# Editing a nanobody against an Lrp/AsnC family regulator

The target is an Lrp/AsnC family transcriptional regulator from Tateyamaria sp.

Target sequence, possibly a single domain: MSTCVFIQIRCRPGTTYKVAEEITLREIHSELYSTSGAYDLLMKLYVPADQDVGKFINEHLLDIDGIERSMTTMTFKVF

Starting nanobody, numbered sequentially rather than by an antibody scheme: QVQLVESGGGLVQAGGSLRLSCAASGSNFSIYLMGWYRQAPGKQRELVAVIYRSGRIKYADSVEGRSTISSDNAKNTVYLQLSSLKPEDTAVYYCNAHIRLNPPSNEVYRYWGQGTQVTVSS

Predicted complex (target, then binder):
């Protein structure tokens, strides 16, 4: 059983493609998009229901150089 | 607001040691990870060490075996013990943290300290 989570990522100017490449190499995401607006990337991922989403982000995402801001949206129900 | 305040830099002879510290101050925040970077004159900033909230640690190859990172989570403080220092370790050392502010915010921001100078004389 997994929780679907969306993460928006703001990157340091000039680093967005490098950050996207690193996310891909780590095989973190289900889907990864570049976006307009306040953030540069939108990532969809599944976290096992028995794992802490905050710990997952801490351990697997935030140490990528270039990430300056992130916002996590938890989901509860699919309609 | 959150501020990162570094201390412990200075002048030391080759082979010597220094202990750097960085404290996060403010209210209503959570730290996801803290670490140290350094920048020598004319060079790009490079990772030195990262400590995760779980206690897991990652070191850059250039300092492995000569540095020890630790944290006091109760004081929101990270330490970097540098030993067997070489002139090439001369740099400004920057504290770095990824911090979530004030619930119910879901945003995590990257913060930097002002830097502390480490100078290793030959």
């Amino acid at each position: 059983m997994s929780t679907c989570v969306f993460i928006q990522i703001r990157c340091r100017p000039g680093t967005t493609y490098k950050v996207a490449e690193e996310i891909t190499l780590r095989e973190i995401h289900s889907e990864l998009y570049s976006t307009s607006g306040a953030y540069d990337l939108l990532m969809k991922l599944y976290v096992p229901a028995d794992q802490d989403v905050g710990k997952f982000i801490n351990e697997h995402l935030l140490d990528i150089d270039g990430i300056e801001r992130s916002m996590t949206t938890m989901t509860f129900k699919v309609f | 607001q959150v501020q990162l305040v570094e201390s412990g830099g200075g002048l030391v002879q080759a082979g010597g040691s220094l202990r750097l510290s960085c404290a996060a101050s403010g209210s209503n925040f959570s730290i996801y990870l803290m670490g140290w970077y350094r920048q020598a004159p004319g060079k790009q900033r490079e990772l030195v060490a990262v400590i995760y909230r779980s206690g897991r640690i990652k070191y850059a190859d250039s300092v492995e075996g000569r540095s020890t990172i630790s944290s006091d989570n109760a004081k929101n403080t990270v330490y970097l013990q540098l030993s067997s220092l070489k002139p090439e370790d001369t740099a400004v050392y920057y504290c770095n943290a990824h911090i979530r502010l004030n619930p119910p915010s879901n945003e995590v921001y990257r913060y930097w300290g002002q830097g502390t100078q480490v100078t290793v004389s030959s």

Every structure and binding outcome here is computed; none is measured.

## 1. L33F

What does L33F in CDR1 do to the template, the best design so far?

Prediction: The mutant underperforms in silico. The binder's L33 rests against the target's loop residues L62 and D63, but with phenylalanine no reliable binding pose emerges. The rigid ring may be too bulky here.

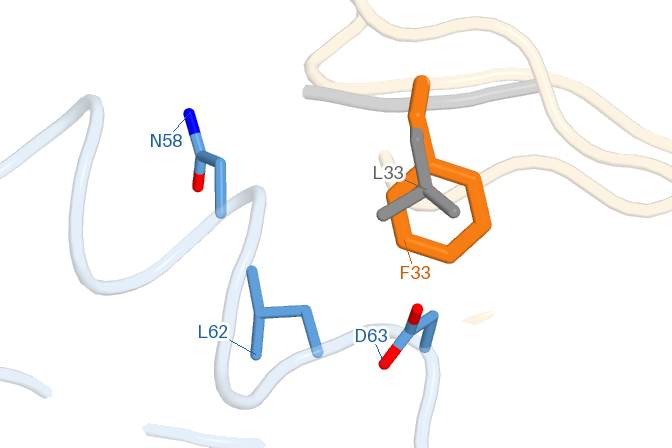
L33F near target N58, L62 and D63, with the old side chain gray, the new one orange and target residues blue. Dashes in these pictures mark polar contacts in a single prediction; a bond that most other predictions lack is treated as absent in the text.

## 2. N106T

How does N106T in CDR3 fare?

Prediction: It outperforms the template in silico and replaces it. The binder's N106 touches target M71 and hydrogen-bonds to the T72 backbone. Threonine keeps one bond there, loses the backbone-to-backbone one and leans on T72 instead. Elsewhere, binder Y109 gains a hydrogen bond to target R69, while binder K58 loses its salt bridge to target D63. A compact residue may suit this strand.

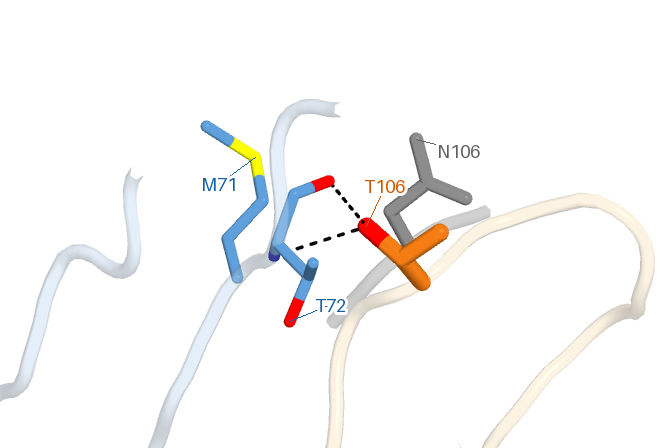
N106T beside target M71 and T72.

## 3. Y32F, Y109F, R110Y

What follows from Y32F in CDR1 with Y109F and R110Y in CDR3?

Prediction: This mutant underperforms badly in silico, with no dependable pose. In the template, binder Y32 lies against target N58 and L62, Y109 bonds to target R69, and R110 forms salt bridges with target D65 and E68. The edits remove two hydroxyls and a positive charge, and any of these losses could matter.

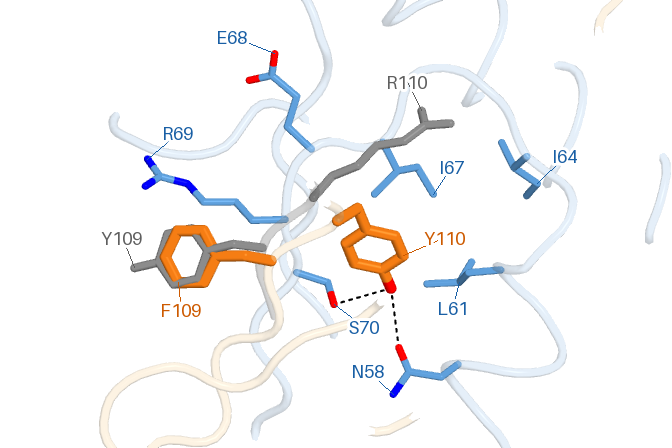
R110Y and Y109F with target N58, L61, I64 and I67 through S70.

## 4. L33I, R53L, Y109F

How do L33I, R53L in CDR2, and Y109F work together?

Prediction: They underperform by a wide margin in silico, leaving the pose uncertain. Binder R53 only grazes target N58, so it has little direct contact to lose. Isoleucine's earlier branch may fit poorly against target L62 and D63, and phenylalanine cannot hydrogen-bond to target R69, but these effects are not separated.

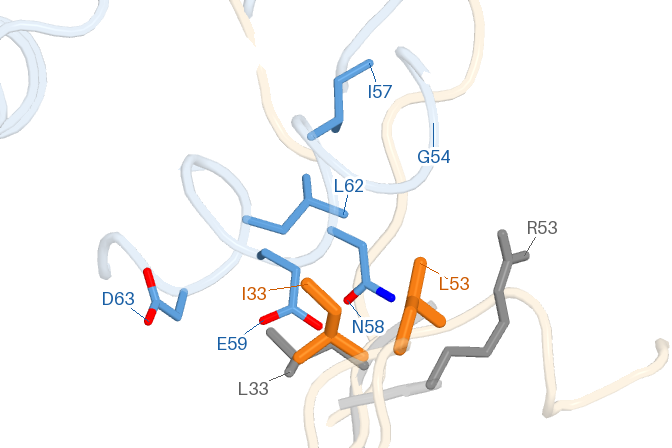
L33I and R53L, overlaid on the earlier design's pose, with target G54, I57, N58, E59, L62 and D63.

## 5. Y52E, H98F, T106N

What about Y52E in CDR2, H98F in CDR3 and the reversion T106N?

Prediction: The mutant heavily underperforms in silico, and no trustworthy pose is found. Binder Y52 covers target N58, E59 and D63, hydrogen-bonding to the last, so glutamate could be repelled by two acids. Phenylalanine cannot reproduce binder H98's bond to the target L62 backbone, and T106N undoes an earlier gain.

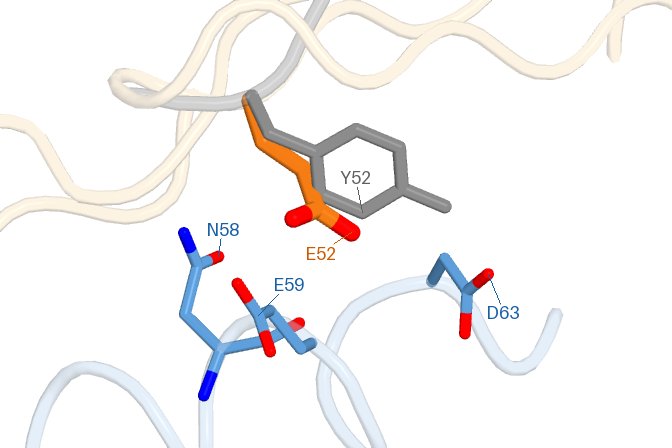
Y52E near target N58, E59 and D63.

## 6. Y52H, E107D

What happens with Y52H plus E107D in CDR3?

Prediction: The pair underperforms sharply in silico and yields no convincing pose. Binder E107 hydrogen-bonds to target Y39, forms a salt bridge with R69 and touches M71. Aspartate keeps the charge with less reach, and histidine is shorter than the tyrosine that bonds to target D63. Either may fall short of its partners.

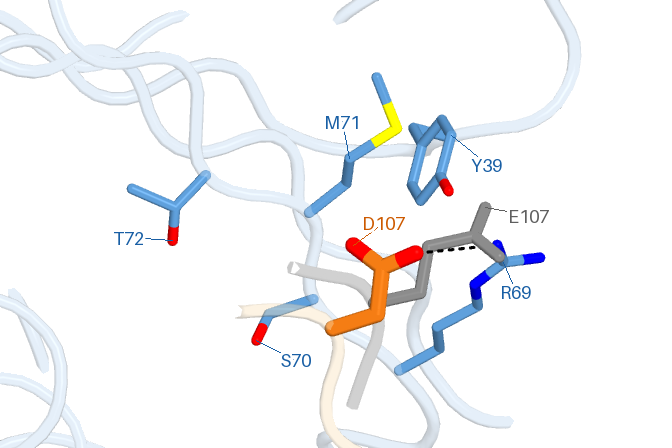
E107D with target Y39 and R69 through T72.

## 7. Y32L, Y52L, T106Y

How does the template respond to Y32L, Y52L and T106Y?

Prediction: In silico, the mutant underperforms severely, without a settled pose. The leucines replace binder rings that lie against target N58, and L52 cannot hydrogen-bond to target D63. Tyrosine at 106 might also crowd target T72. No single edit can be blamed.

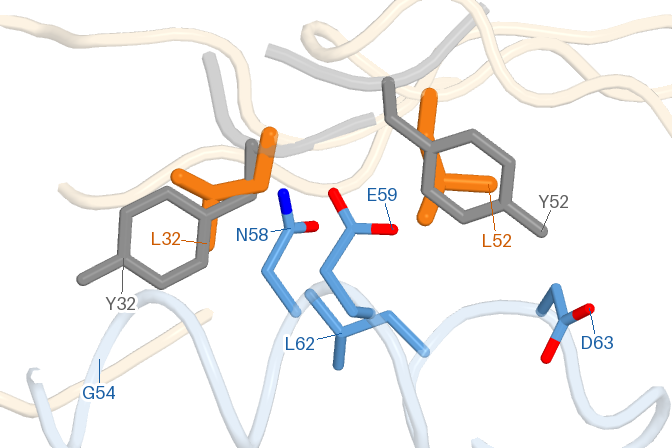
Y32L and Y52L near target G54, N58, E59, L62 and D63.

## 8. K58R

What is the effect of K58R in the binder's CDR2?

Prediction: The mutant matches the template in silico and is not kept. Lysine only brushes target D63, whereas arginine forms a salt bridge with it but also approaches the positive target R26. Binder Y109 loses its bond to target R69 as well. Gains and costs may cancel.

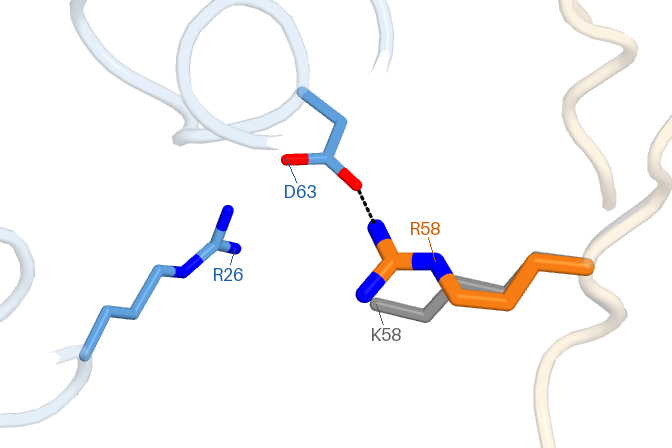
K58R with target R26 and D63.

## 9. Y32P, H98Y

Where do Y32P and H98Y leave the design?

Prediction: It underperforms in silico. Binder Y98 keeps histidine's contacts with target L62 and adds contact and a backbone bond with I67. Binder P32 still touches target N58 but loses the bond to it and the contact with L62. Binder K58 regains its salt bridge, while L33, V108 and Y109 lose contacts with target D63, L62 and R69, respectively. These losses may outweigh the additions.

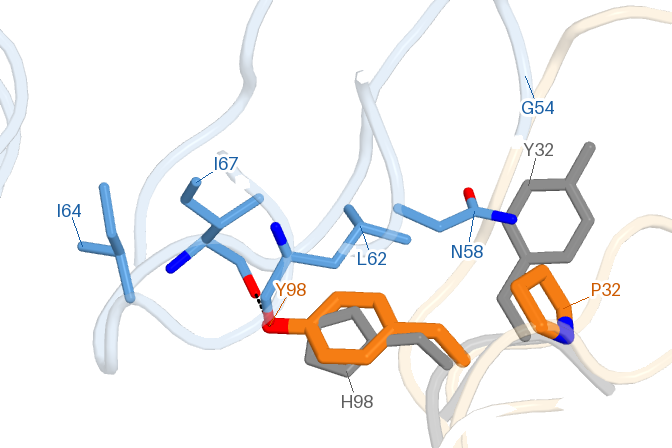
H98Y and Y32P with target G54, N58, L62, I64 and I67.

## 10. L33D, R110I

What comes of combining L33D and R110I?

Prediction: The result underperforms greatly in silico, with no credible pose. Aspartate would put a negative charge where binder L33 meets target L62 and D63. Isoleucine cannot make binder R110's salt bridges to target D65 and E68. Both edits plausibly suit this acidic stretch poorly.

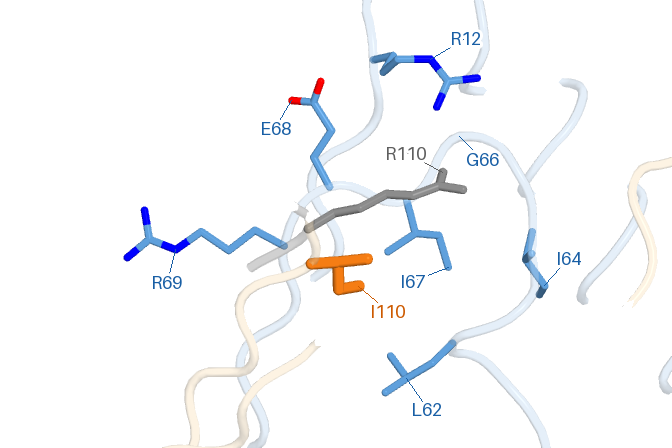
R110I with target R12, L62, I64 and G66 through R69.

## 11. Y109F

What does Y109F do alone?

Prediction: It underperforms in silico. Binder Y109 rests against target R69 and hydrogen-bonds to it; without the hydroxyl, no reliable pose remains. This edit may therefore have contributed in mutants 3 and 4. The bond itself may not be the whole explanation, since mutant 8 loses it and holds level.

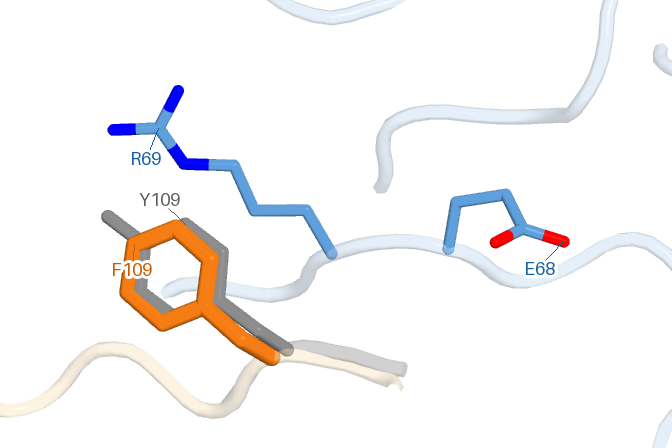
Y109F beside target E68 and R69.

## 12. Y32E, R53S, T106P

How do Y32E, R53S and T106P fare together?

Prediction: The mutant outperforms by a wide margin in silico and becomes the template. Binder E32 touches and hydrogen-bonds to target N58 but leaves L62, while S53, like arginine, only skims N58. Binder P106 restores the contact with target M71 and the backbone pairing with T72.

Elsewhere, binder S54 meets target K55 and binder K58 regains its salt bridge to target D63. Binder R56 trades its polar bonds to target E59 for simple contact, and binder Y52 lies less closely against target D63. Proline may stiffen CDR3 in a useful shape, but no edit earns the credit alone.

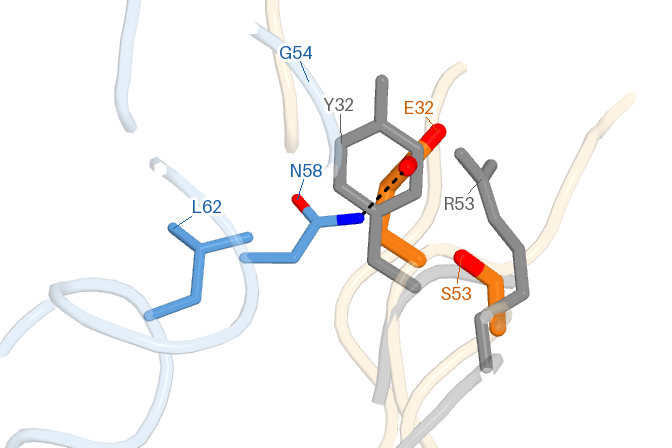
Y32E and R53S near target G54, N58 and L62.

## 13. N28S, H98N

What changes with N28S in CDR1 and H98N?

Prediction: The mutant draws level in silico, so the template stays. Neither residue at binder position 28 steadily contacts the target. Binder N98 keeps the bond to the target L62 backbone but loses histidine's snug contact. Binder V108 now touches target L62, and R110 bonds to the backbone of target L62 and I64. Meanwhile, binder E32 loses target N58, and L33 loses target L62.

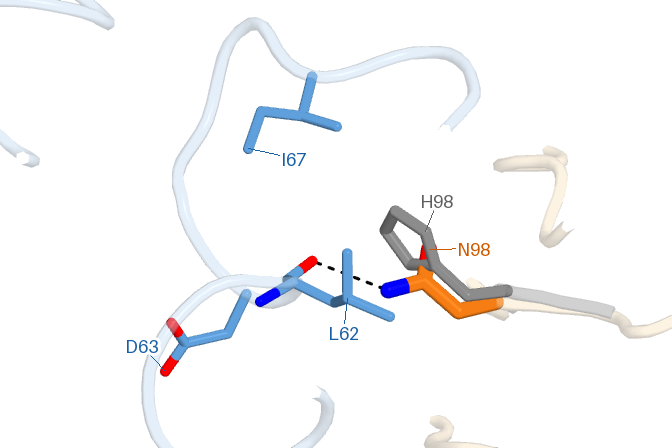
H98N with target L62, D63 and I67.

## 14. H98N

How does H98N behave without N28S?

Prediction: It ties with the template in silico and is not kept. Binder N98 again bonds to the target L62 backbone. Binder V108 and R110 engage L62, and Y52 gains contact with target D63, while E32 and L33 suffer the same losses as before. The contacts seem merely redistributed, and N28S appears to matter little.

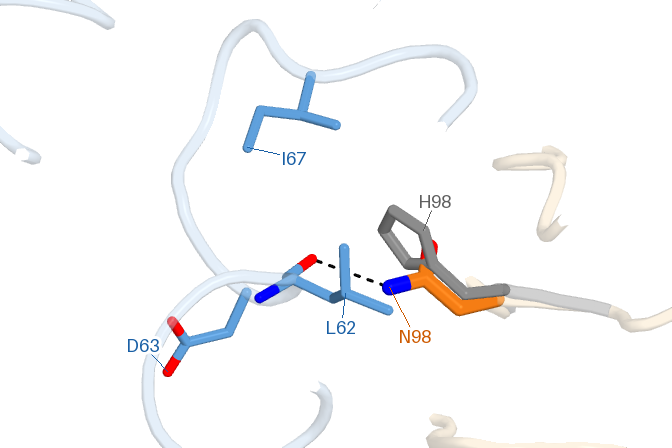
H98N alone, near target L62, D63 and I67.

## 15. L33T, Y52L, S54D

What results from L33T with Y52L and S54D in CDR2?

Prediction: This combination underperforms drastically in silico, and its pose is unresolved. Binder S54 touches target K55 and hydrogen-bonds to E59, which could repel an aspartate. Threonine at 33 offers target L62 less hydrophobic surface, and leucine at 52 cannot bond to target D63. All three may contribute.

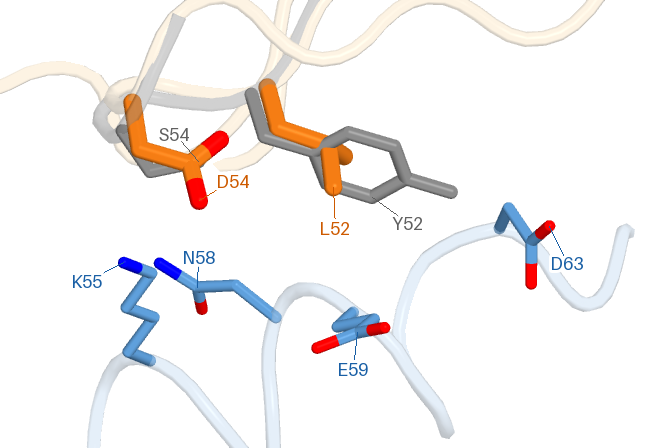
Y52L and S54D with target K55, N58, E59 and D63.

## 16. H98N, I99V

What if H98N is paired with its CDR3 neighbor I99V?

Prediction: The pair outperforms in silico and is carried forward as the template. Binder N98, V108 and R110 engage target L62 as in mutant 14, and E32 again loses contacts with target N58. Binder framework residue L47 now touches target D63, and R110 no longer sits close to the like-charged target R12.

Because H98N alone is neutral, I99V appears to make the difference in this pairing. Neither isoleucine nor valine steadily touches the target, so the effect is probably indirect, perhaps through loop shape.

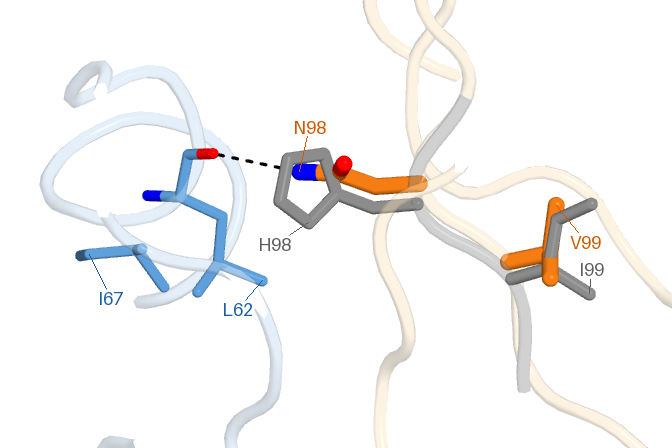
H98N and I99V with target L62 and I67.

## 17. Y52R, R56M, E107Y

How do Y52R and R56M in CDR2 combine with E107Y?

Prediction: The mutant underperforms steeply in silico and is set aside. Binder R52 forms a salt bridge with target D63 and hydrogen-bonds to N58 and E59, while M56 keeps arginine's contact with E59. Binder Y107 still touches target M71 but loses the bond to Y39. Binder E32 and N98 gain contacts, whereas L47 and R110 lose theirs with target D63, and S54 its bond to target E59. The contacts do not clearly explain so large a drop.

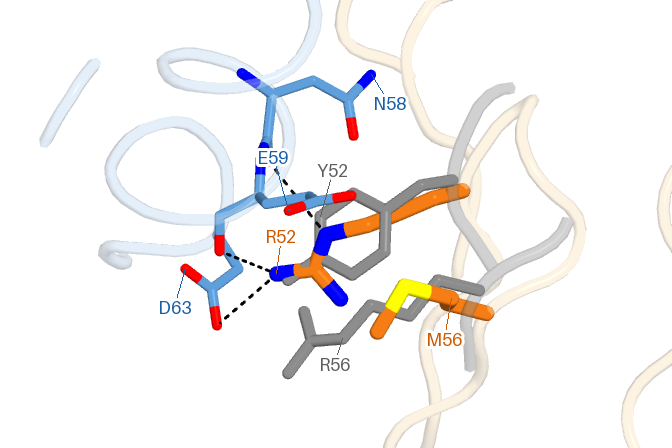
Y52R and R56M near target N58, E59 and D63.

## What this target wants from a binder

The best design is mutant 16, which carries Y32E, R53S, H98N, I99V and N106P. It far outperforms the starting nanobody in silico, with a confidently predicted interface.

Final sequence: QVQLVESGGGLVQAGGSLRLSCAASGSNFSIELMGWYRQAPGKQRELVAVIYSSGRIKYADSVEGRSTISSDNAKNTVYLQLSSLKPEDTAVYYCNANVRLNPPSPEVYRYWGQGTQVTVSS

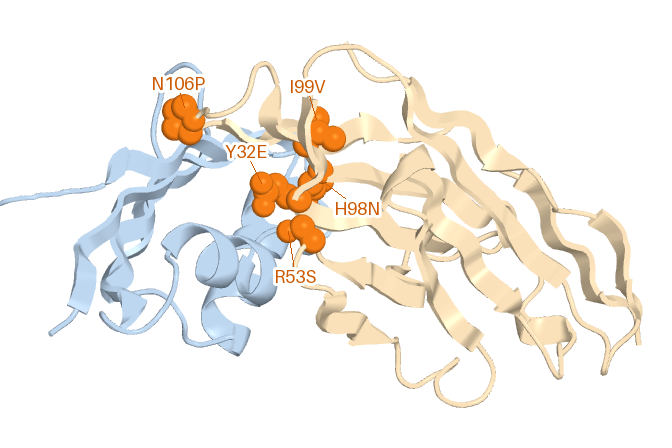
The final complex, with the target pale blue, the binder pale orange and side chains that differ from the start as orange spheres.

Along the target's E68–T72 strand, the predictions favor backbone pairing through binder P106, V108 and R110. They favor a compact residue at 106, glutamate at 107 to reach target Y39, and tyrosine at 109 against target R69.

At the target's L62–I67 loop, they favor binder L33 and V108 against L62, a hydrogen-bond donor at 98 and the smaller valine beside it. Binder R110 bonds to the loop's backbone, while K58 and the untested framework R45 pair with target D63 and D65, respectively.

At the target's K55–E59 helix, they favor binder Y52, which also bonds to target D63, and a small, polar S54 next to target E59. Binder E32 and S53 are supported only together with P106.

The predictions argue against phenylalanine at binder positions 33 and 109. More tentatively, since these edits come only in groups, they discourage replacing Y52, E107 or R110 and placing acids near target E59 and D63. An added salt bridge does not, by itself, ensure better predicted binding.